# An antibody Fv against peptide chain release factor 1

The starting design lay across a helical, largely acidic face of peptide chain release factor 1 from a Paludibacteraceae bacterium.

Target: MTREDLLMEIQNCDEMLYTTAEANLMLEYQASVKSFVPRNEEEAEACKKLIADFGELSKMILELEDRIELTANNVVEPTKSEIEDLRKLFDKIESKDFDATDMYENLIGEQI

Starting Fv: VH: QVQLQESGPGLVKPSETLSLTCTVSGSLLGFYFWHWVRQPPGKGLEGLGVILGLDIVRYNSALMSRVTISKDNSKSQVSLKMSSLTAADTAVYYCARERRYKGMNVWGQGTTVTVSS VL: DIQMTQSPSSLSASLGDRVTISCSASQGIYNKLNWYQQKPDGTVKLLIYYTSRLQSGVPSRFSGSGSGTDYTLTISSLQPEDIATYYCQQYYSSPRTFGGGTKLEIK

The two are predicted to dock like this:
């Protein structure tokens, strides 16, 4: 991953952050938006967990973005170890996003 | 089940503005990414752009000066506007829903737009 | 912009054949690649996302692999309903871009 690749990943992090923030807003203000209202206590509990999961995901994305910016602004080219560490964090974020997306779709009853 | 239906004019004159609407049923607009994709006759698929969370839009670089994508949550609609049409804009236009970085798994049937005098 | 090159542009194969379609990116895309099928009537459906993950409802004869710049879609045993045009798409960098397509016909 070159310095240019790192700057591109900042844009990808911003995209994930915006979508995650929107999902949290929808879940937190569900009654006022009328887009999702828990029908029972089980769904209400799942909704609370999902809000927490998207919140954690947002924090991880912000951390990755900060680390990428610091690495990209360094005069010295990043080492293989630094690139590998960033990729591991990226992979962890992607895995958590896949899980959160599946949980959200199950909660609202969507398939596919 | 999620359904996407494109609607708009089938025939439009050169230099005019194309306005298409994708009506979404069975899905919230938030959380997901919404695409417009077109296909000129005999050619491949060409992405026009994608609207992301908090209405951030990423456009096809060659077309960004004439394309606008927006969504209206209250109407469950995603819109495409394209100005300064030419015959080269004749195509089938699709809308599609993307699960966050998991591909466009729901597509509309497409609507044919012909740009002709 | 990242250019996606598919090969071949068209091919004919017999029922039961193993079919492989290639997609090459102008730079590394870190497995952020999807495959789509477009039937002759124009309907489009997602087959594979993130290089190798099979979309729900897609037959297991479809598989994807690759890394870096080079990716492949494989149909292990060609069926009559697989007549279609196949597209790859990268989503690593904006704008998201499609390959030129591979038209598959049955002999």
């Amino acid at each position: 991953m070159t310095r240019e690749d790192l700057l591109m990943e900042i844009q990808n992090c911003d995209e994930m952050l915006y979508t995650t923030a929107e999902a949290n807003l929808m879940l937190e203000y569900q009654a006022s938006v009328k887009s999702f209202v828990p029908r029972n206590e089980e769904e209400a509990e799942a909704c609370k967990k999902l809000i927490a999961d998207f919140g954690e995901l947002s924090k991880m994305i912000l951390e990755l973005e900060d680390r990428i910016e610091l690495t990209a602004n360094n005069v010295v080219e990043p080492t293989k170890s630094e690139i590998e560490d960033l990729r591991k964090l990226f992979d962890k974020i992607e895995s958590k996003d896949f899980d959160a997306t599946d949980m959200y779709e199950n909660l609202i009853g969507e398939q596919i | 089940q999620v359904q996407l239906q494109e609607s708009g004019p089938g025939l439009v004159k050169p230099s005019e503005t194309l306005s298409l609407t994708c009506t979404v049923s069975g899905s919230l607009l938030g959380f997901y990414f919404w695409h417009w994709v077109r296909q000129p006759p005999g050619k491949g698929l060409e992405g026009l752009g994608v609207i992301l969370g908090l209405d951030i839009v990423r456009y096809n670089s060659a077309l960004m000066s004439r394309v606008t994508i927006s969504k209206d949550n209250s109407k469950s609609q995603v819109s495409l506007k394209m100005s300064s049409l030419t015959a080269a804009d004749t195509a089938v236009y699709y809308c599609a829903r993307e699960r966050r970085y998991k591909g466009m798994n729901v597509w509309g049937q497409g609507t044919t737009v012909t740009v002709s005098s | 912009d990242i250019q996606m090159t598919q090969s071949p542009s068209s091919l004919s194969a017999s029922l039961g054949d193993r079919v492989t379609i290639s997609c090459s990116a102008s730079q590394g895309i870190y497995n952020k690649l999807n495959w789509y099928q477009q039937k002759p009537d124009g309907t489009v459906k997602l087959l594979i996302y993130y290089t190798s993950r099979l979309q729900s409802g897609v037959p297991s004869r479809f598989s994807g692999s690759g890394s870096g710049t080079d990716y492949t879609l494989t149909i292990s045993s060609l069926q009559p309903e697989d007549i279609a045009t196949y597209y790859c798409q990268q989503y690593y960098s904006s704008p998201r871009t499609f390959g030129g397509g591979t038209k598959l016909e049955i002999k």

Numbering is sequential along each chain. Binder residues carry VH or VL, and unlabelled residues are the target's. All structures and binding effects here were computed, and none was measured in an experiment.

VH F31 sat against A23, F54, T101 and Y104, while CDR-H2 covered E15, Y18 and E22. In CDR-H3, VH R99, VH R100 and VH K102 met the acidic stretch from D97 to E105, and VL Y92 rested on M8 and E9. Each variant was made from the best design so far, the incumbent, and compared with it.

## CDR-H3 and the neighboring hydrophobic patch

With VH F31→L + VH R99→Y + VL Y92→F, predicted binding was reduced. The swaps removed the ring beside F54, the charge that paired with D102 and E105, and the hydroxyl available to E9. The variant had no reliable pose, and no single swap could be blamed.

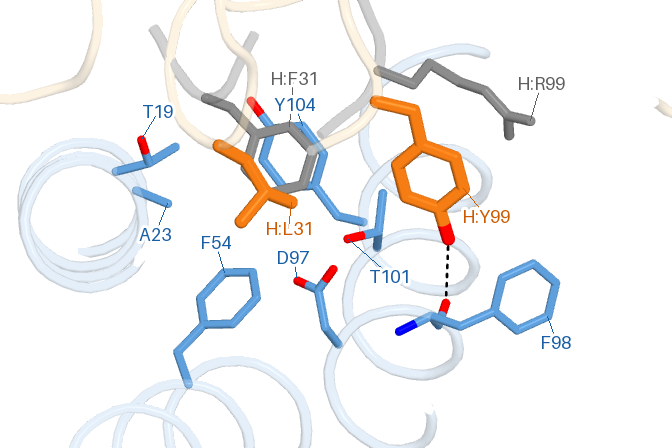
VH F31→L and VH R99→Y near target A23, F54, T101 and Y104, with old side chains gray, new ones orange and target residues blue. Throughout, dashed lines are the polar contacts of just the one model drawn; the text counts only contacts that most of the models share.

VH Y101→E was also predicted to bind more weakly. The tyrosine had leaned on M16, whereas the glutamate variant could not be placed with confidence. Trading an aromatic ring for a negative charge probably suited this acidic surface poorly.

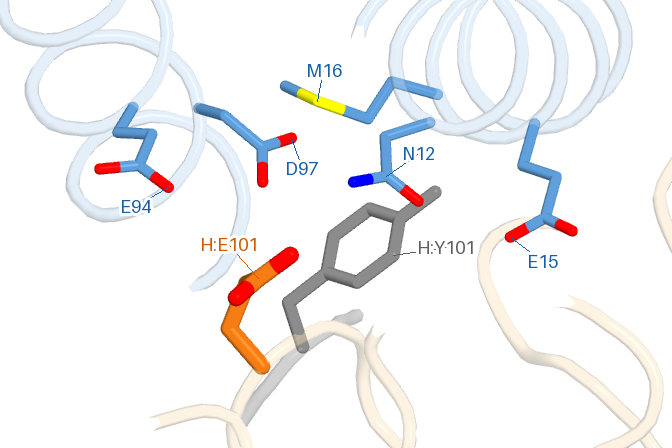
VH Y101→E with target M16, E94 and D97.

VH R99→I improved predicted binding and became the incumbent. Isoleucine gave up the salt bridges to D102 and E105 but still packed against E105, and an unfavorable approach of VH D55 to E22 disappeared. Exposed salt bridges often gain little over contact with water, so compact packing may have been worth more here.

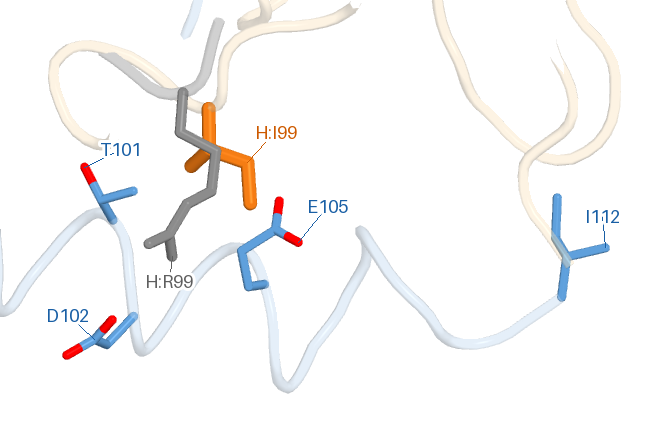
VH R99→I with target T101, D102 and E105.

VH F31→A was expected to be a weaker binder. Alanine still reached A23 and Y104 but lost F54 and T101, and VH R100 stopped hydrogen bonding to T19. A methyl group presumably left too much of the hydrophobic patch uncovered.

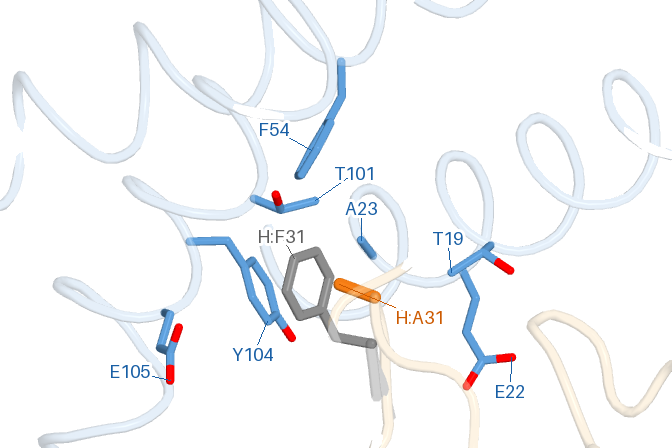
VH F31→A with target A23, F54, T101 and Y104.

Predicted binding also fell with VH R100→K. Lysine kept the D97 salt bridge and the packing on T19, but lost arginine's hydrogen bonds to T19 and T20 and its contact with T101. VH L54 also left Y18 and E22. In these surroundings, the broader guanidinium group seemed the better fit.

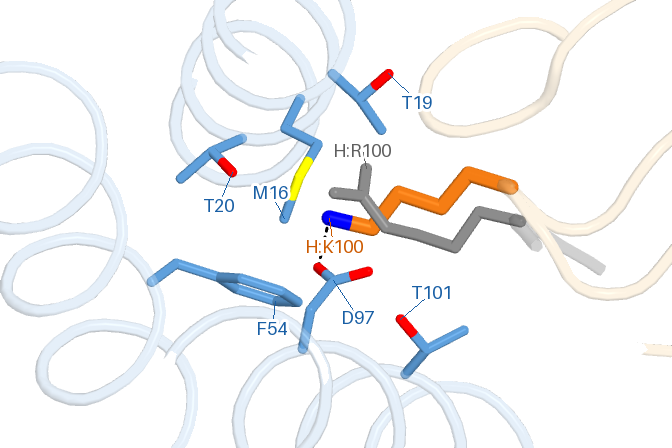
VH R100→K with target T19, T20, D97 and T101.

## CDR-H1, CDR-H2 and the surrounding loops

VH F33→Y + VL Y92→R was predicted to bind more weakly. The new tyrosine added a hydrogen bond to the E15 backbone, while the arginine formed a salt bridge with E9 and reached the D5 backbone. Elsewhere, VH I99 lost its packing on E105 and VH R100 its hydrogen bonds to T19, which may have outweighed those gains.

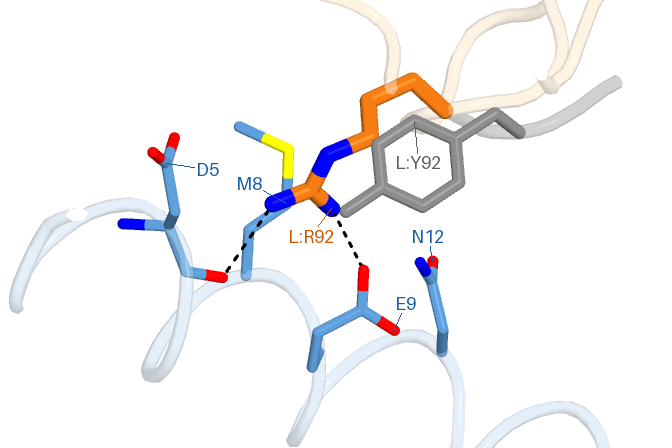
VL Y92→R with target D5, M8, E9 and N12.

VH L28→F + VH F33→Y + VH I56→L was expected to be a stronger binder, and all three swaps were carried forward. Where VH L28 had touched only M26, phenylalanine also reached K34, S35, I108 and I112. VH Y33 and VH L56 each added packing on E15. Wider burial of nonpolar surface was a plausible cause, though the swaps' individual shares were unknown.

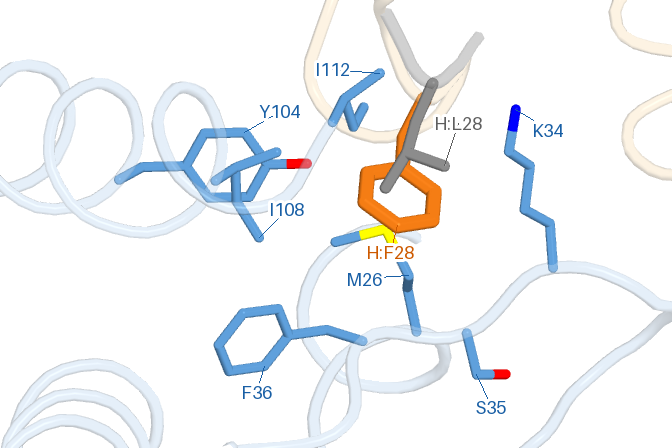
VH L28→F with target M26, K34, S35, I108 and I112.

VH L52→I + VL R53→N left predicted binding essentially unchanged, so the incumbent stayed. Isoleucine packed on E15 as leucine had. The arginine had only grazed F98, and asparagine made no lasting contact, so little seemed to be at stake.

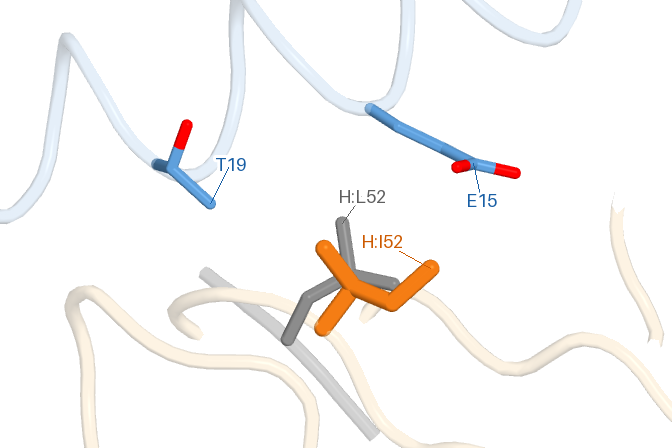
VH L52→I with target E15 and T19.

For VH F28→Y + VH L54→K + VH R100→H, predicted binding was reduced. The Fv adopted a different pose, in which VH Y28 and VH K54 had no consistent target contact. Histidine replaced the D97 salt bridge with a hydrogen bond and lay against L25, M26 and Y29. With the whole interface shifted, the individual swaps were hard to judge.

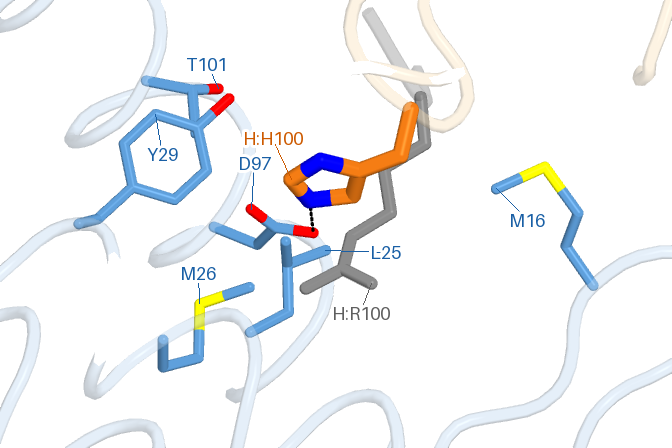
VH R100→H with target L25, M26, Y29 and D97, the old binder laid onto the new pose.

VH G53→E + VH Y101→H came out as a weaker predicted binder. Histidine kept D97 and F98 and gained E94, but lost M16. The glutamate brushed Y18 and E22, while neighboring VH L54 lost its Y18 packing and its backbone hydrogen bond to E22. Putting an acid near E22, in place of a flexible glycine, may have disturbed the loop.

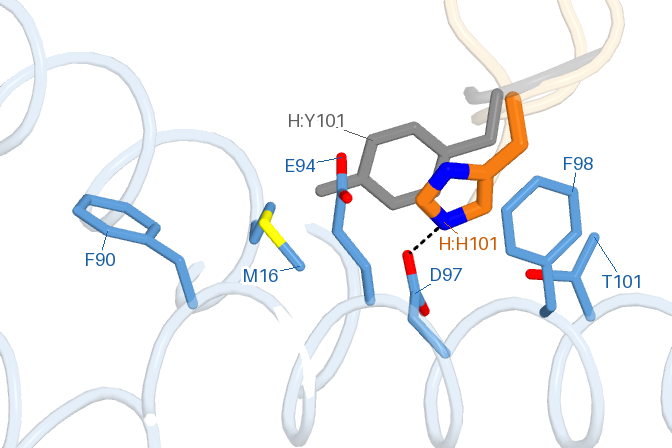
VH Y101→H with target M16, E94, D97 and F98.

## The interface around T19, D97 and E105

VH L54→I + VH R100→K was predicted to bind more tightly and took over as the incumbent. Isoleucine only skimmed Y18, giving up leucine's contacts with E22, and lysine kept the D97 salt bridge without packing on M16. Around them, VH L52 gained Y18, VH R58 gained Q11, and VH Y101 hydrogen bonded to D97. Since the same lysine swap had fared badly earlier, its value apparently depended on its neighbors.

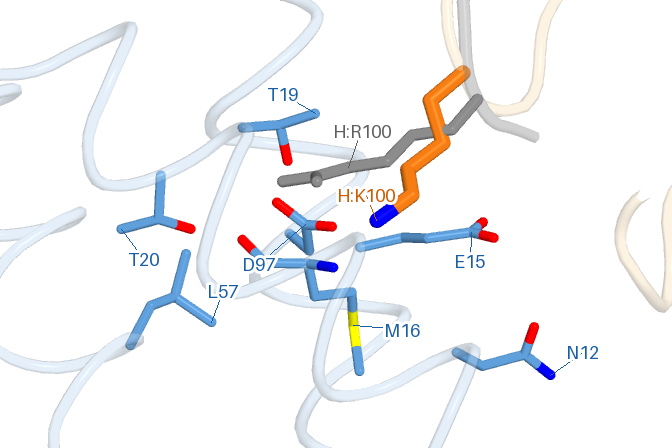
VH R100→K with target M16, T19 and D97.

The reversal, VH K100→R, sharply reduced predicted binding, showing that lysine mattered in this background. Arginine kept D97 and added hydrogen bonds to T19, T20 and the M16 backbone, so its own contacts did not explain the drop. However, VH Y33 lost its hold on E15 and VH F31 left T19. The bulkier head group may have been accommodated at CDR-H1's expense.

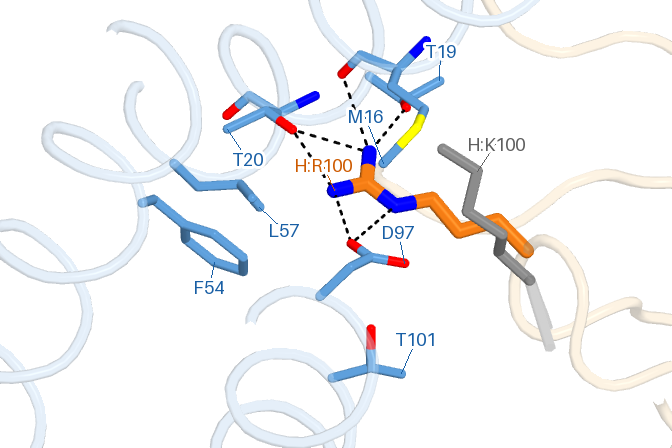
VH K100→R with target M16, T19, T20 and D97.

VH G26→S + VH I99→L was expected to be a much weaker binder. The glycine had lain at the edge of I112 and the isoleucine against E105, but no trustworthy pose emerged for the variant. Lost glycine flexibility or altered side-chain branching could each have been responsible.

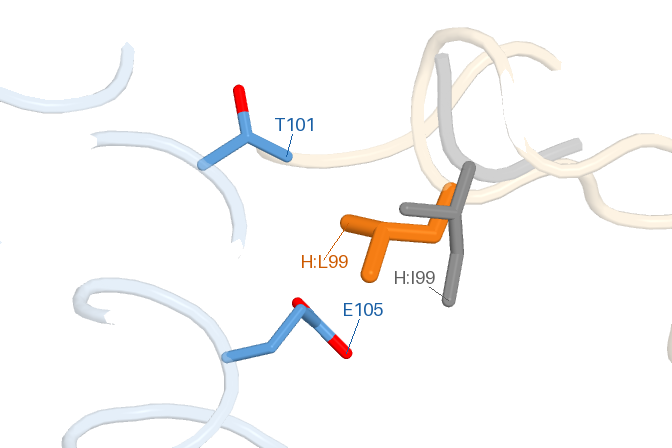
VH I99→L with target T101 and E105, the variant laid onto the earlier design's pose.

VH R97→V was likewise predicted to bind far more weakly. The arginine had made only glancing contact with E105, and valine had no steady partner. Yet VH Y32 lost its hydrogen bond and packing with E105, and VH F28 left M26. The arginine may therefore have supported CDR-H1, besides offering positive charge to an acidic surface.

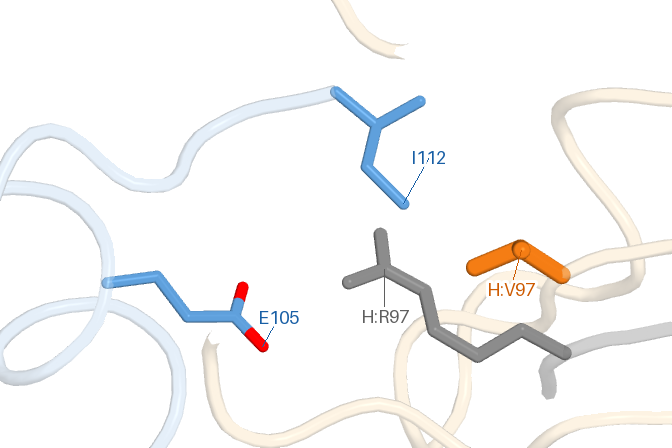
VH R97→V with target E105 and I112.

## CDR-L3 and the N-terminal helix

Predicted binding improved with VL Y92→R + VL S93→V, and both swaps were kept. Arginine preserved tyrosine's M8 packing and backbone hydrogen bond to N12 while forming salt bridges with D5 and E9, despite approaching the like-charged R87. Valine extended serine's packing from M8 to Q11, and VL Q27 and VL Y30 gained M8 and D5 respectively. The arginine had earlier been part of a weaker variant, so it could not take the credit alone.

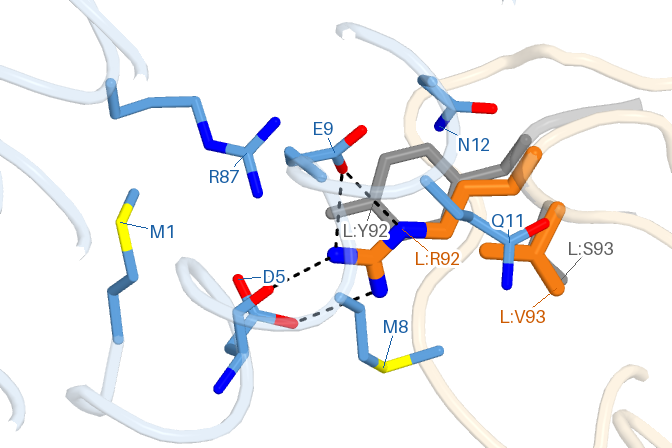
VL Y92→R + VL S93→V with target D5, M8, E9, Q11 and R87.

## What the target wants from a binder

That variant was the best overall, with a confidently modelled interface and much stronger predicted binding than the start. It carried VH L28→F + VH F33→Y + VH L54→I + VH I56→L + VH R99→I + VH R100→K + VL Y92→R + VL S93→V.

Final Fv: VH: QVQLQESGPGLVKPSETLSLTCTVSGSFLGFYYWHWVRQPPGKGLEGLGVILGIDLVRYNSALMSRVTISKDNSKSQVSLKMSSLTAADTAVYYCAREIKYKGMNVWGQGTTVTVSS VL: DIQMTQSPSSLSASLGDRVTISCSASQGIYNKLNWYQQKPDGTVKLLIYYTSRLQSGVPSRFSGSGSGTDYTLTISSLQPEDIATYYCQQYRVSPRTFGGGTKLEIK

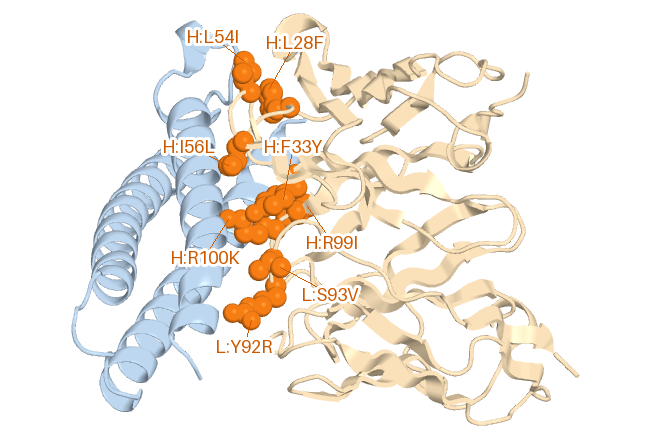
The final complex, with the target pale blue, the binder pale orange and side chains that differ from the start as orange spheres.

The predictions favored aromatic rings on the nonpolar patches: VH F31 over A23, T101 and Y104, and VH Y101 against D97 and F98. VH F28 on M26, I108 and I112 fitted that pattern, though it arrived alongside VH Y33 and VH L56, which covered E15.

Positive charge was favored selectively. VH K100 suited D97 once the surrounding loops had changed, and VL R92 with VL V93 suited the stretch from D5 to Q11. VH R58, VH K102 and VL K32 paired with E15, D102 and E94, but were never varied. At VH 99, isoleucine packing on E105 was preferred to arginine's salt bridges.

The predictions argued against shrinking VH F31 to alanine, putting an acid at VH 101, restoring arginine at VH 100 in the later background, or replacing VH R97 with valine, however slight its direct contact looked.